# Fitting an antibody to a helix and a strand

How do you grip a surface where greasy leucines and valines alternate with threonines, exposed backbone and the occasional arginine? Nonpolar groups gain from being covered, while polar groups need a partner to replace the water they lose. That was the problem posed by our target, a DUF2188 domain-containing protein from Actinokineospora.

Here is the target: MFEPILANYTRDGDDWKVEVTGGDEVLTATAPGLIAARDQADQLAERIAPGDQPRTVVHTLDGDALGFTTAYLTARLATPPPGPPPATDEATTA

And here is the starting antibody Fv: VH: EVQLQQSGAELVKPGASVKLSCTSSGFTFANDYIQWVKQRPEEGLEWIGRIHPILGQVKYDPKFQGKATITVDTSSNTAYLQLNSLTSEDTALYYCTRLEFDDLYTFDYWGQGTLVTVSA VL: DIQMTQSPASLSASVGETVTITCRASGNVGFFLSWFQQKQGKSPQLLVYSASNLADGVPSRFSGSGSGTQYSLKINSLQPEDFGTYYCQHLDSSPFTFGGGTKLEIK

Here is the predicted structure of the unmutated complex.
Amino acid sequence: MFEPILANYTRDGDDWKVEVTGGDEVLTATAPGLIAARDQADQLAERIAPGDQPRTVVHTLDGDALGFTTAYLTARLATPPPGPPPATDEATTA
Amino acid sequence: EVQLQQSGAELVKPGASVKLSCTSSGFTFANDYIQWVKQRPEEGLEWIGRIHPILGQVKYDPKFQGKATITVDTSSNTAYLQLNSLTSEDTALYYCTRLEFDDLYTFDYWGQGTLVTVSA
Amino acid sequence: DIQMTQSPASLSASVGETVTITCRASGNVGFFLSWFQQKQGKSPQLLVYSASNLADGVPSRFSGSGSGTQYSLKINSLQPEDFGTYYCQHLDSSPFTFGGGTKLEIK
């Protein structure tokens, strides 16, 4: 029986810290951005539960699953945060 | 493949309670919510609340606080909606739906709906 | 809590016409808005997620746009299978409220 793996993200200054928990194991990583932090979490999850079987990894930002997803999608899609119309010359990617 | 199967129609008296079920197959993956939605025949969709099945976190629309209780039994991959103190305004079709967040909000799965009829 | 105001409440149109349905949010929901189609007697089905992305299998004659508080669903060249009721829903924060719906009827 495979228990879920929990990946919790927090800001640590300019970096992101992720704590990946599976059973009794807790592994951590730090990354400069949320996309990179999730890549690290996936690698840590693989170390905890290697194999071909699917593993449920639950991603949370400060314990909030929706908060993680909205932040990750914002970074992944290179979309400006919700706000004023795109009349500005903002051209950022995460 | 994720499928959501809801329990059968209910005919209940005012003042009673009812507990509806929603069983998921393929539930062993993904970061998601199980949500409950009410639809009365002459009104649109109303969001009742949601539960994160793994984290156990529940949120409700304030209109349904005290009316609705959402729970999950992870061992059976089943979510529940309990409705208390039923009145005629609770007569409606109740859907469970799954919002998968793991990749861009790209899927919604809906149950077939459970009709609850509150009649004296 | 954010409320979604959807307009029009009903709309009659002919096959081949182009229609636009709108939703206005009482607060900023960013791109976290979905559109659903519900045909008579069926469960709702996702059409658009993240304001502008089509769900799998949705024809390209559908398009979503908007951000912040103003959102539109456009259906080009209506087909017979497009008639039904359309809902928006925001997914920014709980509660995930729906718009009041738009019933699209054949003229």
């Amino acid at each position: 029986m495979f228990e879920p793996i929990l990946a919790n993200y927090t800001r640590d200054g300019d970096d992101w810290k992720v704590e990946v928990t599976g059973g009794d194991e807790v592994l951590t990583a730090t990354a400069p951005g949320l996309i990179a932090a999730r890549d690290q979490a996936d690698q840590l999850a693989e170390r905890i539960a290697p194999g071909d079987q699917p593993r449920t990894v639950v991603h949370t930002l400060d314990g909030d699953a929706l908060g993680f997803t909205t932040a990750y999608l914002t970074a992944r899609l290179a979309t400006p945060p919700p706000g004023p119309p795109p009349a500005t010359d903002e051209a950022t990617t995460a | 493949e994720v499928q959501l199967q809801q329990s059968g129609a209910e005919l209940v008296k005012p003042g009673a309670s009812v507990k509806l079920s929603c069983t998921s197959s393929g539930f062993t993956f993904a970061n998601d919510y199980i949500q409950w939605v009410k639809q009365r025949p002459e009104e649109g969709l109303e969001w009742i609340g949601r539960i994160h099945p793994i984290l156990g976190q529940v949120k409700y629309d304030p209109k349904f606080q005290g009316k609705a209780t959402i729970t999950v039994d992870t061992s059976s991959n089943t979510a529940y909606l309990q409705l208390n103190s039923l009145t005629s305004e609770d007569t409606a079709l109740y859907y469970c739906t799954r919002l998968e967040f793991d990749d861009l909000y790209t899927f919604d799965y809906w149950g077939q709906g459970t009709l609850v009829t509150v009649s004296a | 809590d954010i409320q979604m105001t959807q307009s029009p409440a009903s709309l009659s149109a002919s096959v081949g016409e182009t229609v636009t349905i709108t939703c206005r949010a009482s607060g900023n929901v960013g791109f976290f808005l979905s559109w659903f189609q519900q045909k008579q007697g069926k469960s709702p089905q996702l059409l658009v997620y993240s304001a502008s992305n089509l769900a799998d299998g949705v024809p390209s004659r559908f398009s979503g746009s908007g951000s912040g508080t103003q959102y539109s669903l456009k259906i080009n060249s209506l087909q017979p299978e497009d008639f039904g009721t359309y809902y928006c829903q925001h997914l920014d924060s709980s509660p995930f409220t729906f718009g009041g719906g738009t019933k699209l009827e054949i003229k």

Every structure and outcome here came from computational prediction, with no experimental check. I'll mark the antibody's heavy and light chain residues HC and LC, numbered sequentially along each chain; unmarked residues are the target's. A script chose the swaps, always applying them to the best design so far, the current lead.

## HC Phe29Leu and HC Gln57Ile

The design with HC Phe29Leu and HC Gln57Ile was predicted to bind far worse than the start. In CDR-H1, the backbone of HC Phe29 had hydrogen-bonded to Thr56, and in CDR-H2, HC Gln57 had bonded to the Gly63 backbone. Isoleucine's side chain cannot do that, but without a reliable pose the cause stayed uncertain.

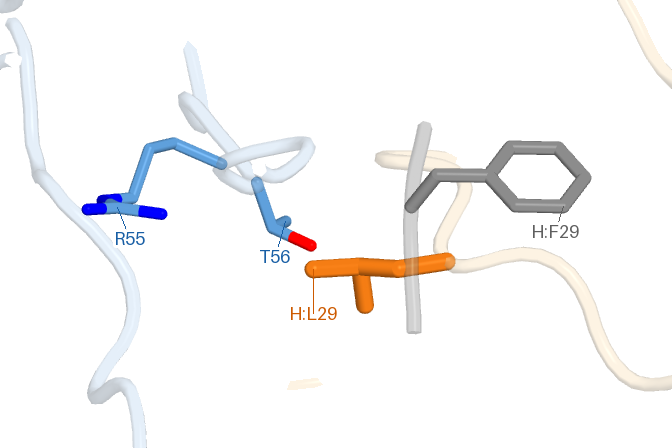
HC Phe29Leu overlaid on the earlier pose near Arg55 and Thr56, with the old side chain gray, the new one orange and the target blue. Here and below, any dashes link polar atoms that lie close in one sampled model; the text follows the consensus of the predictions, so the two can differ.

## HC Tyr33Phe, HC Tyr105Lys and LC Asp92Ser

For predicted binding, combining HC Tyr33Phe, HC Tyr105Lys and LC Asp92Ser was beneficial, and this design became the current lead. Without its hydroxyl, the HC 33 ring reached Ala65 as well as Leu66. HC 105, in CDR-H3, let go of Thr69 and Leu73, while LC Ser92, in CDR-L3, only grazed the target. The pose shifted, bringing HC Arg50 against Leu66 and HC Phe101 against Leu73, so I can't credit any single swap.

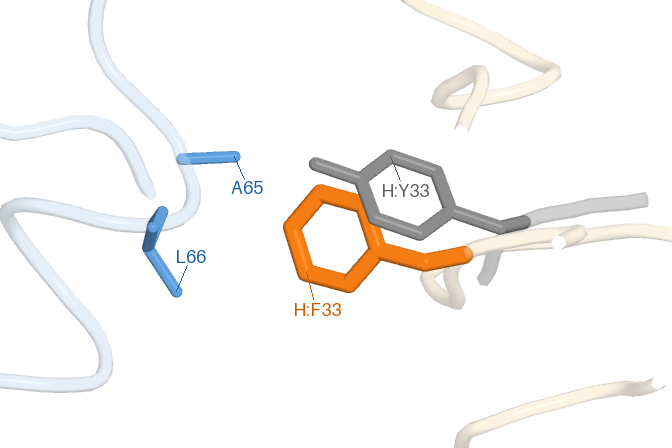
HC Tyr33Phe beside the target's Ala65 and Leu66.

## HC Asn31Gly, HC Ile54Val and HC Leu104Phe

What HC Asn31Gly, HC Ile54Val and HC Leu104Phe did, basically, was reduce predicted binding. Glycine gave up a CDR-H1 hydrogen bond to the Val57 backbone, and the shorter valine kept Pro4 and Val58 but lost Thr56. Phenylalanine rested on Arg76, as leucine had. Thinner coverage of the strand may explain why the current lead stayed.

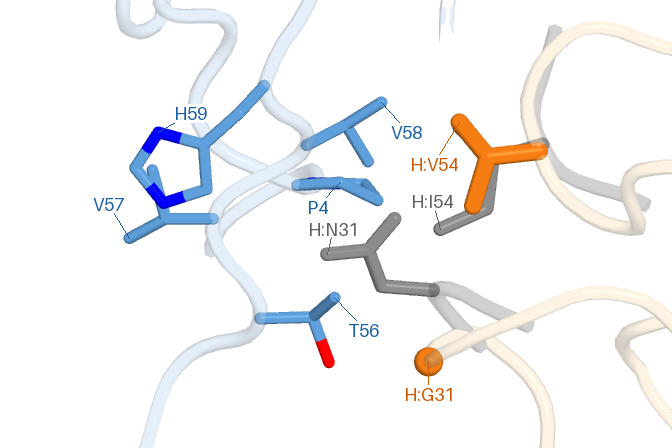
HC Ile54Val and HC Asn31Gly with Pro4 and the stretch from Thr56 to His59.

## HC Gln57Asn and LC Ser94Gly

The expected effect of HC Gln57Asn with LC Ser94Gly was weaker binding. Asparagine has glutamine's amide on a chain one carbon shorter, apparently too short here, because the bond to Gly63 disappeared. Leu66 also lost a faint touch from LC 94 and its contact with HC Arg50. Neither swap was kept.

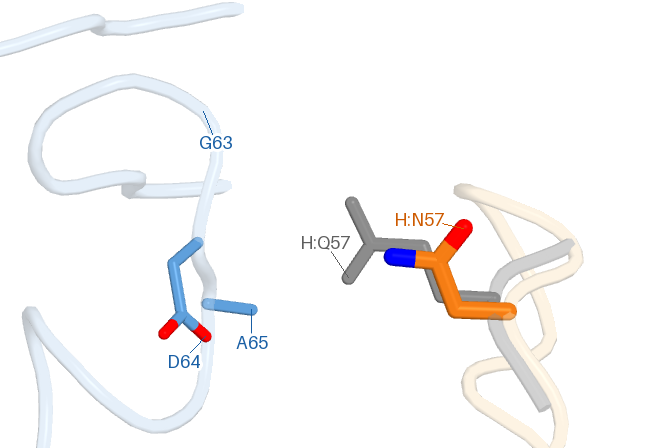
HC Gln57Asn near Gly63, Asp64 and Ala65.

## HC Asn31Ile and LC Phe32Leu

As modelled, the HC Asn31Ile and LC Phe32Leu design engaged the target far less strongly than the current lead did. It removed both the amide that bonded to Val57 and the CDR-L1 ring that covered Thr70 and Leu73. No dependable pose emerged, perhaps because strand and helix contacts were disturbed together.

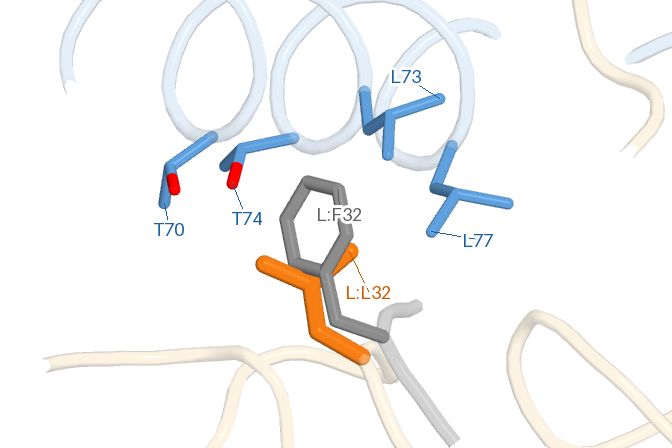
LC Phe32Leu with Thr70, Leu73, Thr74 and Leu77.

## HC Phe33Tyr and HC Thr106Pro

The design with HC Phe33Tyr and HC Thr106Pro was predicted to bind about equally well, so the current lead stayed. The restored tyrosine traded packing for a hydrogen bond to the Leu66 backbone, and HC 106 made no lasting contact either way. HC Phe101 moved from Thr69 and Leu73 to His59 and Ala65. Gains and losses seem to have cancelled.

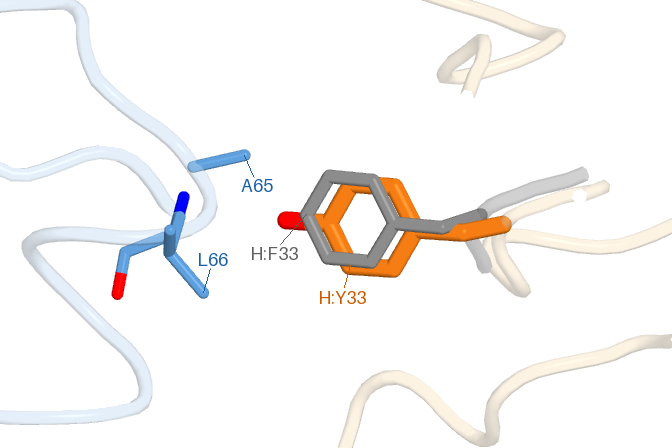
HC Phe33Tyr beside Ala65 and Leu66.

## HC Ala30Gly and LC Phe31Ile

As far as computed binding went, HC Ala30Gly with LC Phe31Ile was beneficial, and both carried forward. In CDR-L1, phenylalanine had leaned on Leu77, whereas isoleucine met both Leu73 and Leu77. Glycine surrendered only a glancing contact with Thr56. A branched aliphatic chain may nest better between two leucines, though that swap was never tested alone.

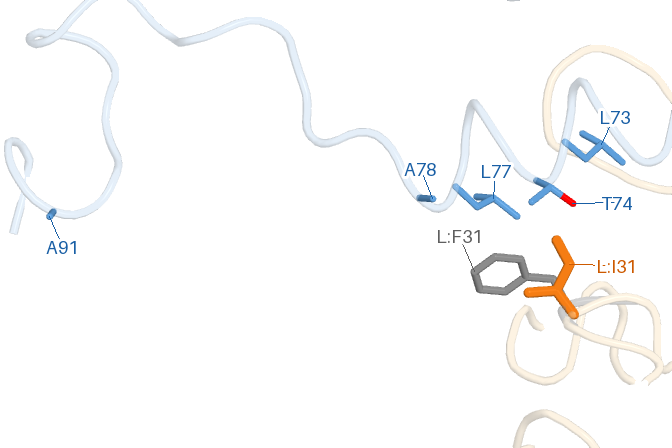
LC Phe31Ile with Leu73, Thr74, Leu77 and Ala78.

## HC Phe33Leu and HC Phe101Gly

What HC Phe33Leu and HC Phe101Gly did was sharply reduce predicted binding. Leucine failed to hold Ala65 and Leu66, and HC Arg50 also left Leu66. In CDR-H3, glycine replaced ring packing on Thr69 and Leu73 with a backbone hydrogen bond to Thr69, and HC Leu104 moved onto both residues. That rearrangement apparently could not repay the loss of two rings.

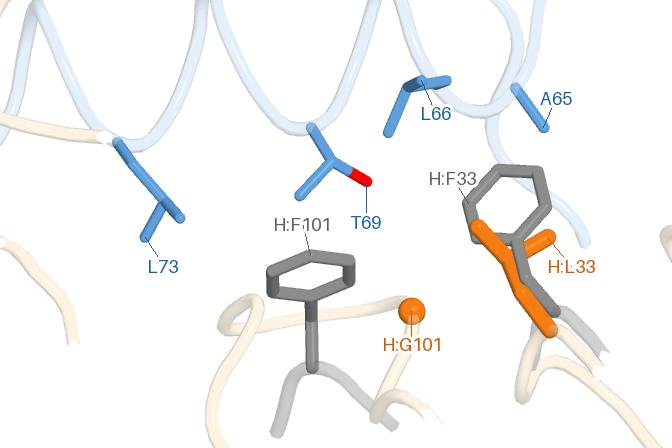
HC Phe101Gly and HC Phe33Leu with Ala65, Leu66, Thr69 and Leu73.

## LC Ser92Thr and LC Phe96Arg

The expected effect of LC Ser92Thr with LC Phe96Arg was much weaker binding. The CDR-L3 contacts hardly explained it: threonine still brushed Leu66, and arginine lay against Leu66 as phenylalanine had. My inference is that placing a charge beside this leucine cost hydration without supplying a partner.

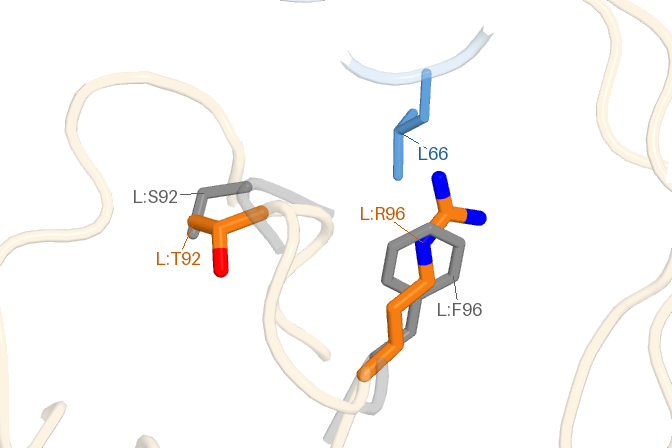
LC Phe96Arg and LC Ser92Thr around Leu66.

## HC Asn31Arg and HC Leu104Ser

In the prediction, the HC Asn31Arg and HC Leu104Ser design held the target far less strongly than the current lead did. Asparagine had bonded to Val57 and touched Val58; arginine instead sat near Arg38, where like charges would repel. Serine, meanwhile, lost leucine's contacts with Arg76 and Leu77. Either change could have hurt.

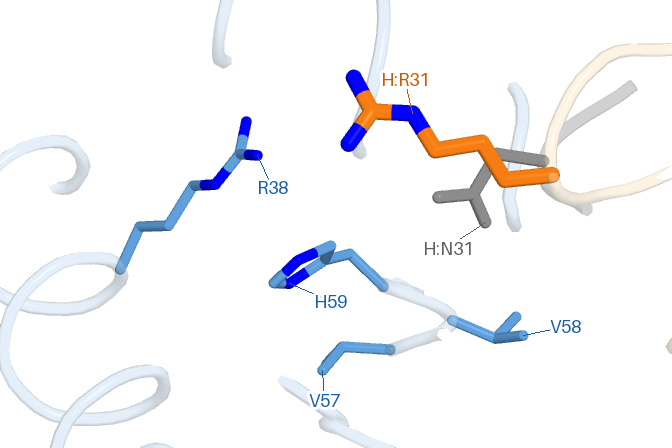
HC Asn31Arg with Arg38, Val57, Val58 and His59.

## HC His52Phe and HC Leu104Asp

The design with HC His52Phe and HC Leu104Asp was computed to bind far worse. You wouldn't guess that from the contacts. In CDR-H2, phenylalanine kept Val58 and added Ala65, while aspartate exchanged packing on Arg76 and Leu77 for a salt bridge to Arg76. Possibly the bridge was worth less than the nonpolar contact it replaced.

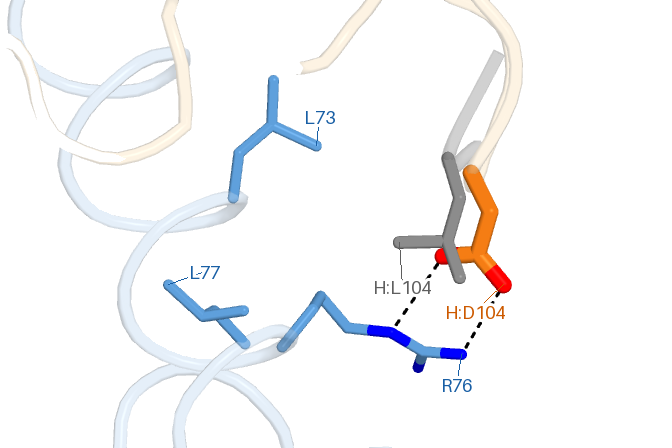
HC Leu104Asp with Leu73, Arg76 and Leu77.

## HC Gly56Lys and HC Phe101Ala

For modelled binding, HC Gly56Lys with HC Phe101Ala was beneficial, giving us a new lead. HC 56, in CDR-H2, had no stable contact before or after. Alanine gave up the ring's packing and bonded to Thr69 through its backbone, and HC Leu104 settled onto Leu66 and Thr69, although HC Asn31 lost its Val57 bond.

Remember that glycine made the same backbone bond in a design that fared badly. That design also lacked HC Phe33, which may be the difference, though alanine's methyl or the new lysine could matter too.

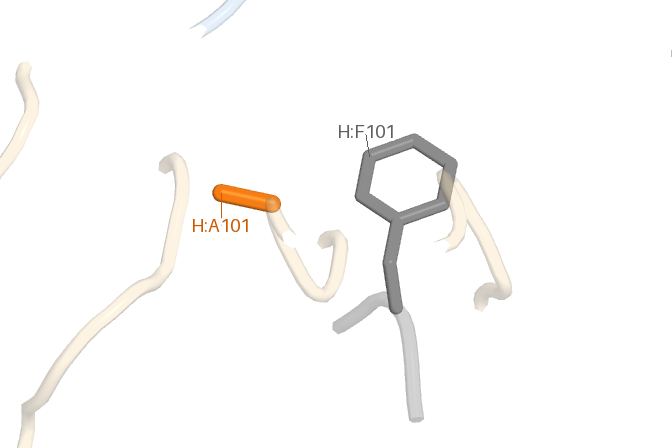
HC Phe101Ala, with the old binder overlaid on the new pose and no target residue near enough to draw.

## LC Phe32Asp and LC Ser94Phe

Basically, LC Phe32Asp and LC Ser94Phe cut predicted binding steeply. A carboxylate replaced the ring over Thr70 and Leu73, and a bulky ring replaced a serine that had skimmed Leu66. Lost packing and crowding were both plausible, but there was no trustworthy pose to inspect.

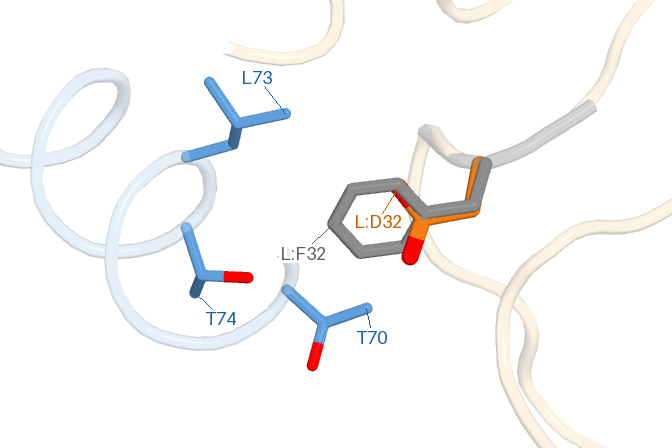
LC Phe32Asp overlaid on the earlier pose near Thr70, Leu73 and Thr74.

## HC Ile54Phe and LC Ser93Met

With HC Ile54Phe and LC Ser93Met, binding was expected to get neither stronger nor weaker. Phenylalanine kept Pro4 and Val58 and added Thr56, while methionine, like serine, only grazed Leu66. The extra bulk seemed tolerated but unrewarded, and the current lead stayed.

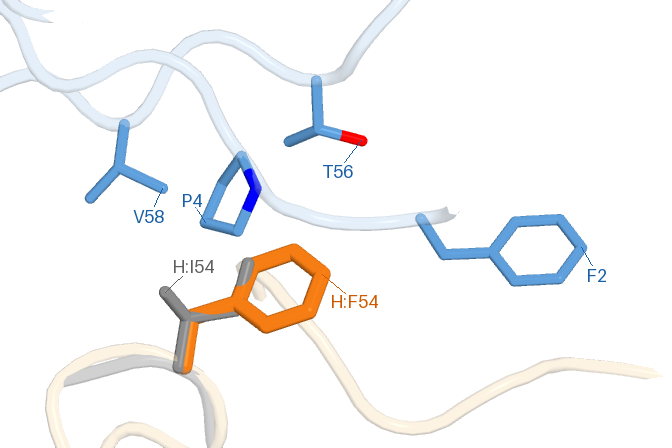
HC Ile54Phe with the target's Phe2, Pro4, Thr56 and Val58.

## HC Pro53Val and LC Val29Ile

As computed, the HC Pro53Val and LC Val29Ile design engaged the target more strongly than the current lead did, and replaced it. Neither position made a persistent target contact before or after, so contacts offered no explanation. The swaps may have adjusted CDR-H2 and CDR-L1, whose neighboring residues did touch the target.

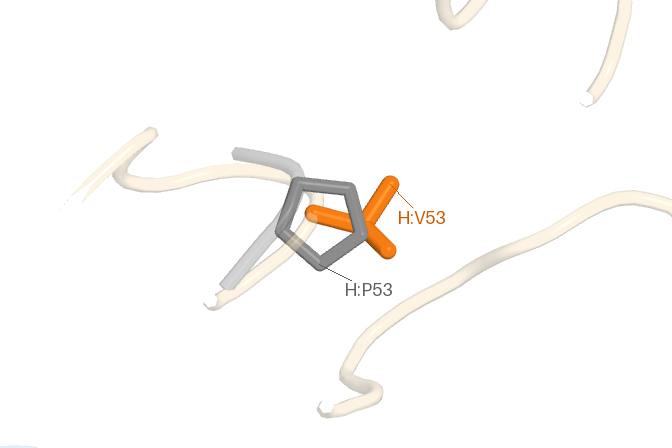
HC Pro53Val, with no target residue near enough to draw.

## HC Asn31Val, HC Leu55Asp and HC Gln57Thr

The design with HC Asn31Val, HC Leu55Asp and HC Gln57Thr was predicted to bind far worse. HC Asn31 and HC Leu55 had both rested on Val58, and HC Gln57 had bonded to Gly63. A charge beside valine and a shortened hydrogen-bonding side chain are reasonable suspects, but the complex could not be placed with confidence.

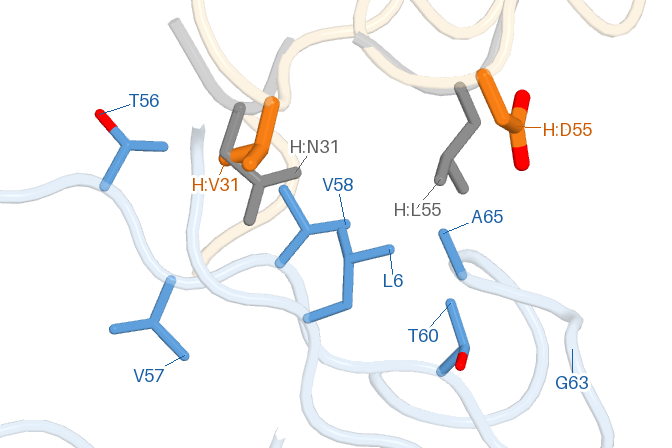
HC Asn31Val and HC Leu55Asp overlaid on the earlier pose, with target residues including Val57, Val58 and Gly63.

## HC Ala101His and LC Phe32Leu

For predicted binding, HC Ala101His with LC Phe32Leu was severely detrimental. Histidine lay against His59 and lost the backbone bond to Thr69, while leucine kept Thr70 but missed Leu73. Both changes seem to have loosened the hold on the helix, despite new contacts from HC Arg50 to Leu66 and HC His52 to Ala65.

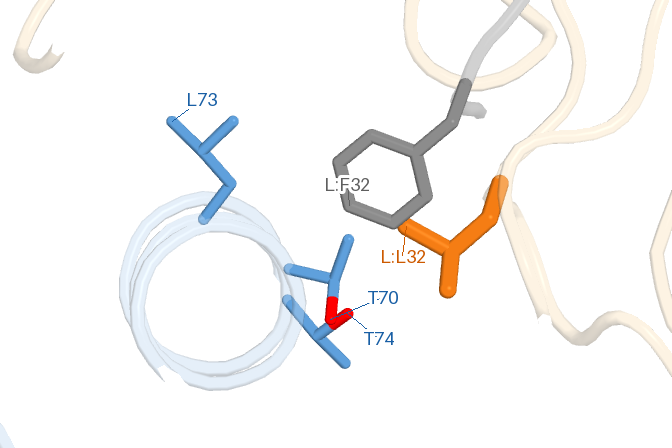
LC Phe32Leu with Thr70, Leu73 and Thr74.

## The swaps carried forward

The best design was the one completed by HC Pro53Val and LC Val29Ile. It also inherited HC Ala30Gly, HC Tyr33Phe, HC Gly56Lys, HC Phe101Ala, HC Tyr105Lys, LC Phe31Ile and LC Asp92Ser. It was predicted to bind far better than the start, with a confidently modelled interface.

Here is its sequence: VH: EVQLQQSGAELVKPGASVKLSCTSSGFTFGNDFIQWVKQRPEEGLEWIGRIHVILKQVKYDPKFQGKATITVDTSSNTAYLQLNSLTSEDTALYYCTRLEADDLKTFDYWGQGTLVTVSA VL: DIQMTQSPASLSASVGETVTITCRASGNIGIFLSWFQQKQGKSPQLLVYSASNLADGVPSRFSGSGSGTQYSLKINSLQPEDFGTYYCQHLSSSPFTFGGGTKLEIK

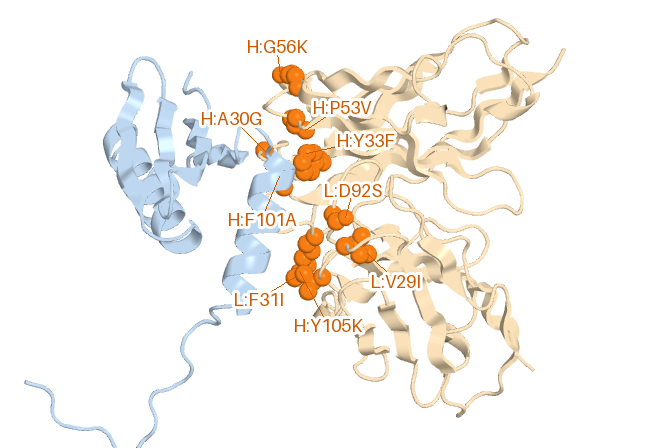
The final complex, with the target pale blue, the binder pale orange and side chains that differ from the start as orange spheres.

## What this target wants

On the helix, the predictions favored nonpolar cover: aromatic rings at HC 33 and LC 96 around Leu66, phenylalanine at LC 32 over Thr70 and Leu73, and isoleucine at LC 31 against Leu77. In CDR-H3, they favored a small alanine at HC 101, its backbone bonded to Thr69, with HC Leu104 doing the packing.

On the strand, they favored HC Asn31, HC His52 and HC Leu55 around Val58, with isoleucine or phenylalanine at HC 54. Glutamine at HC 57 supplied the reach to bond with the Gly63 backbone.

Because swaps always came in groups, the warnings are inferences too. The predictions argued against putting charges on the nonpolar contacts, bringing arginine near Arg38, shortening HC Gln57, or trading the rings at HC 33 and LC 32 for leucine.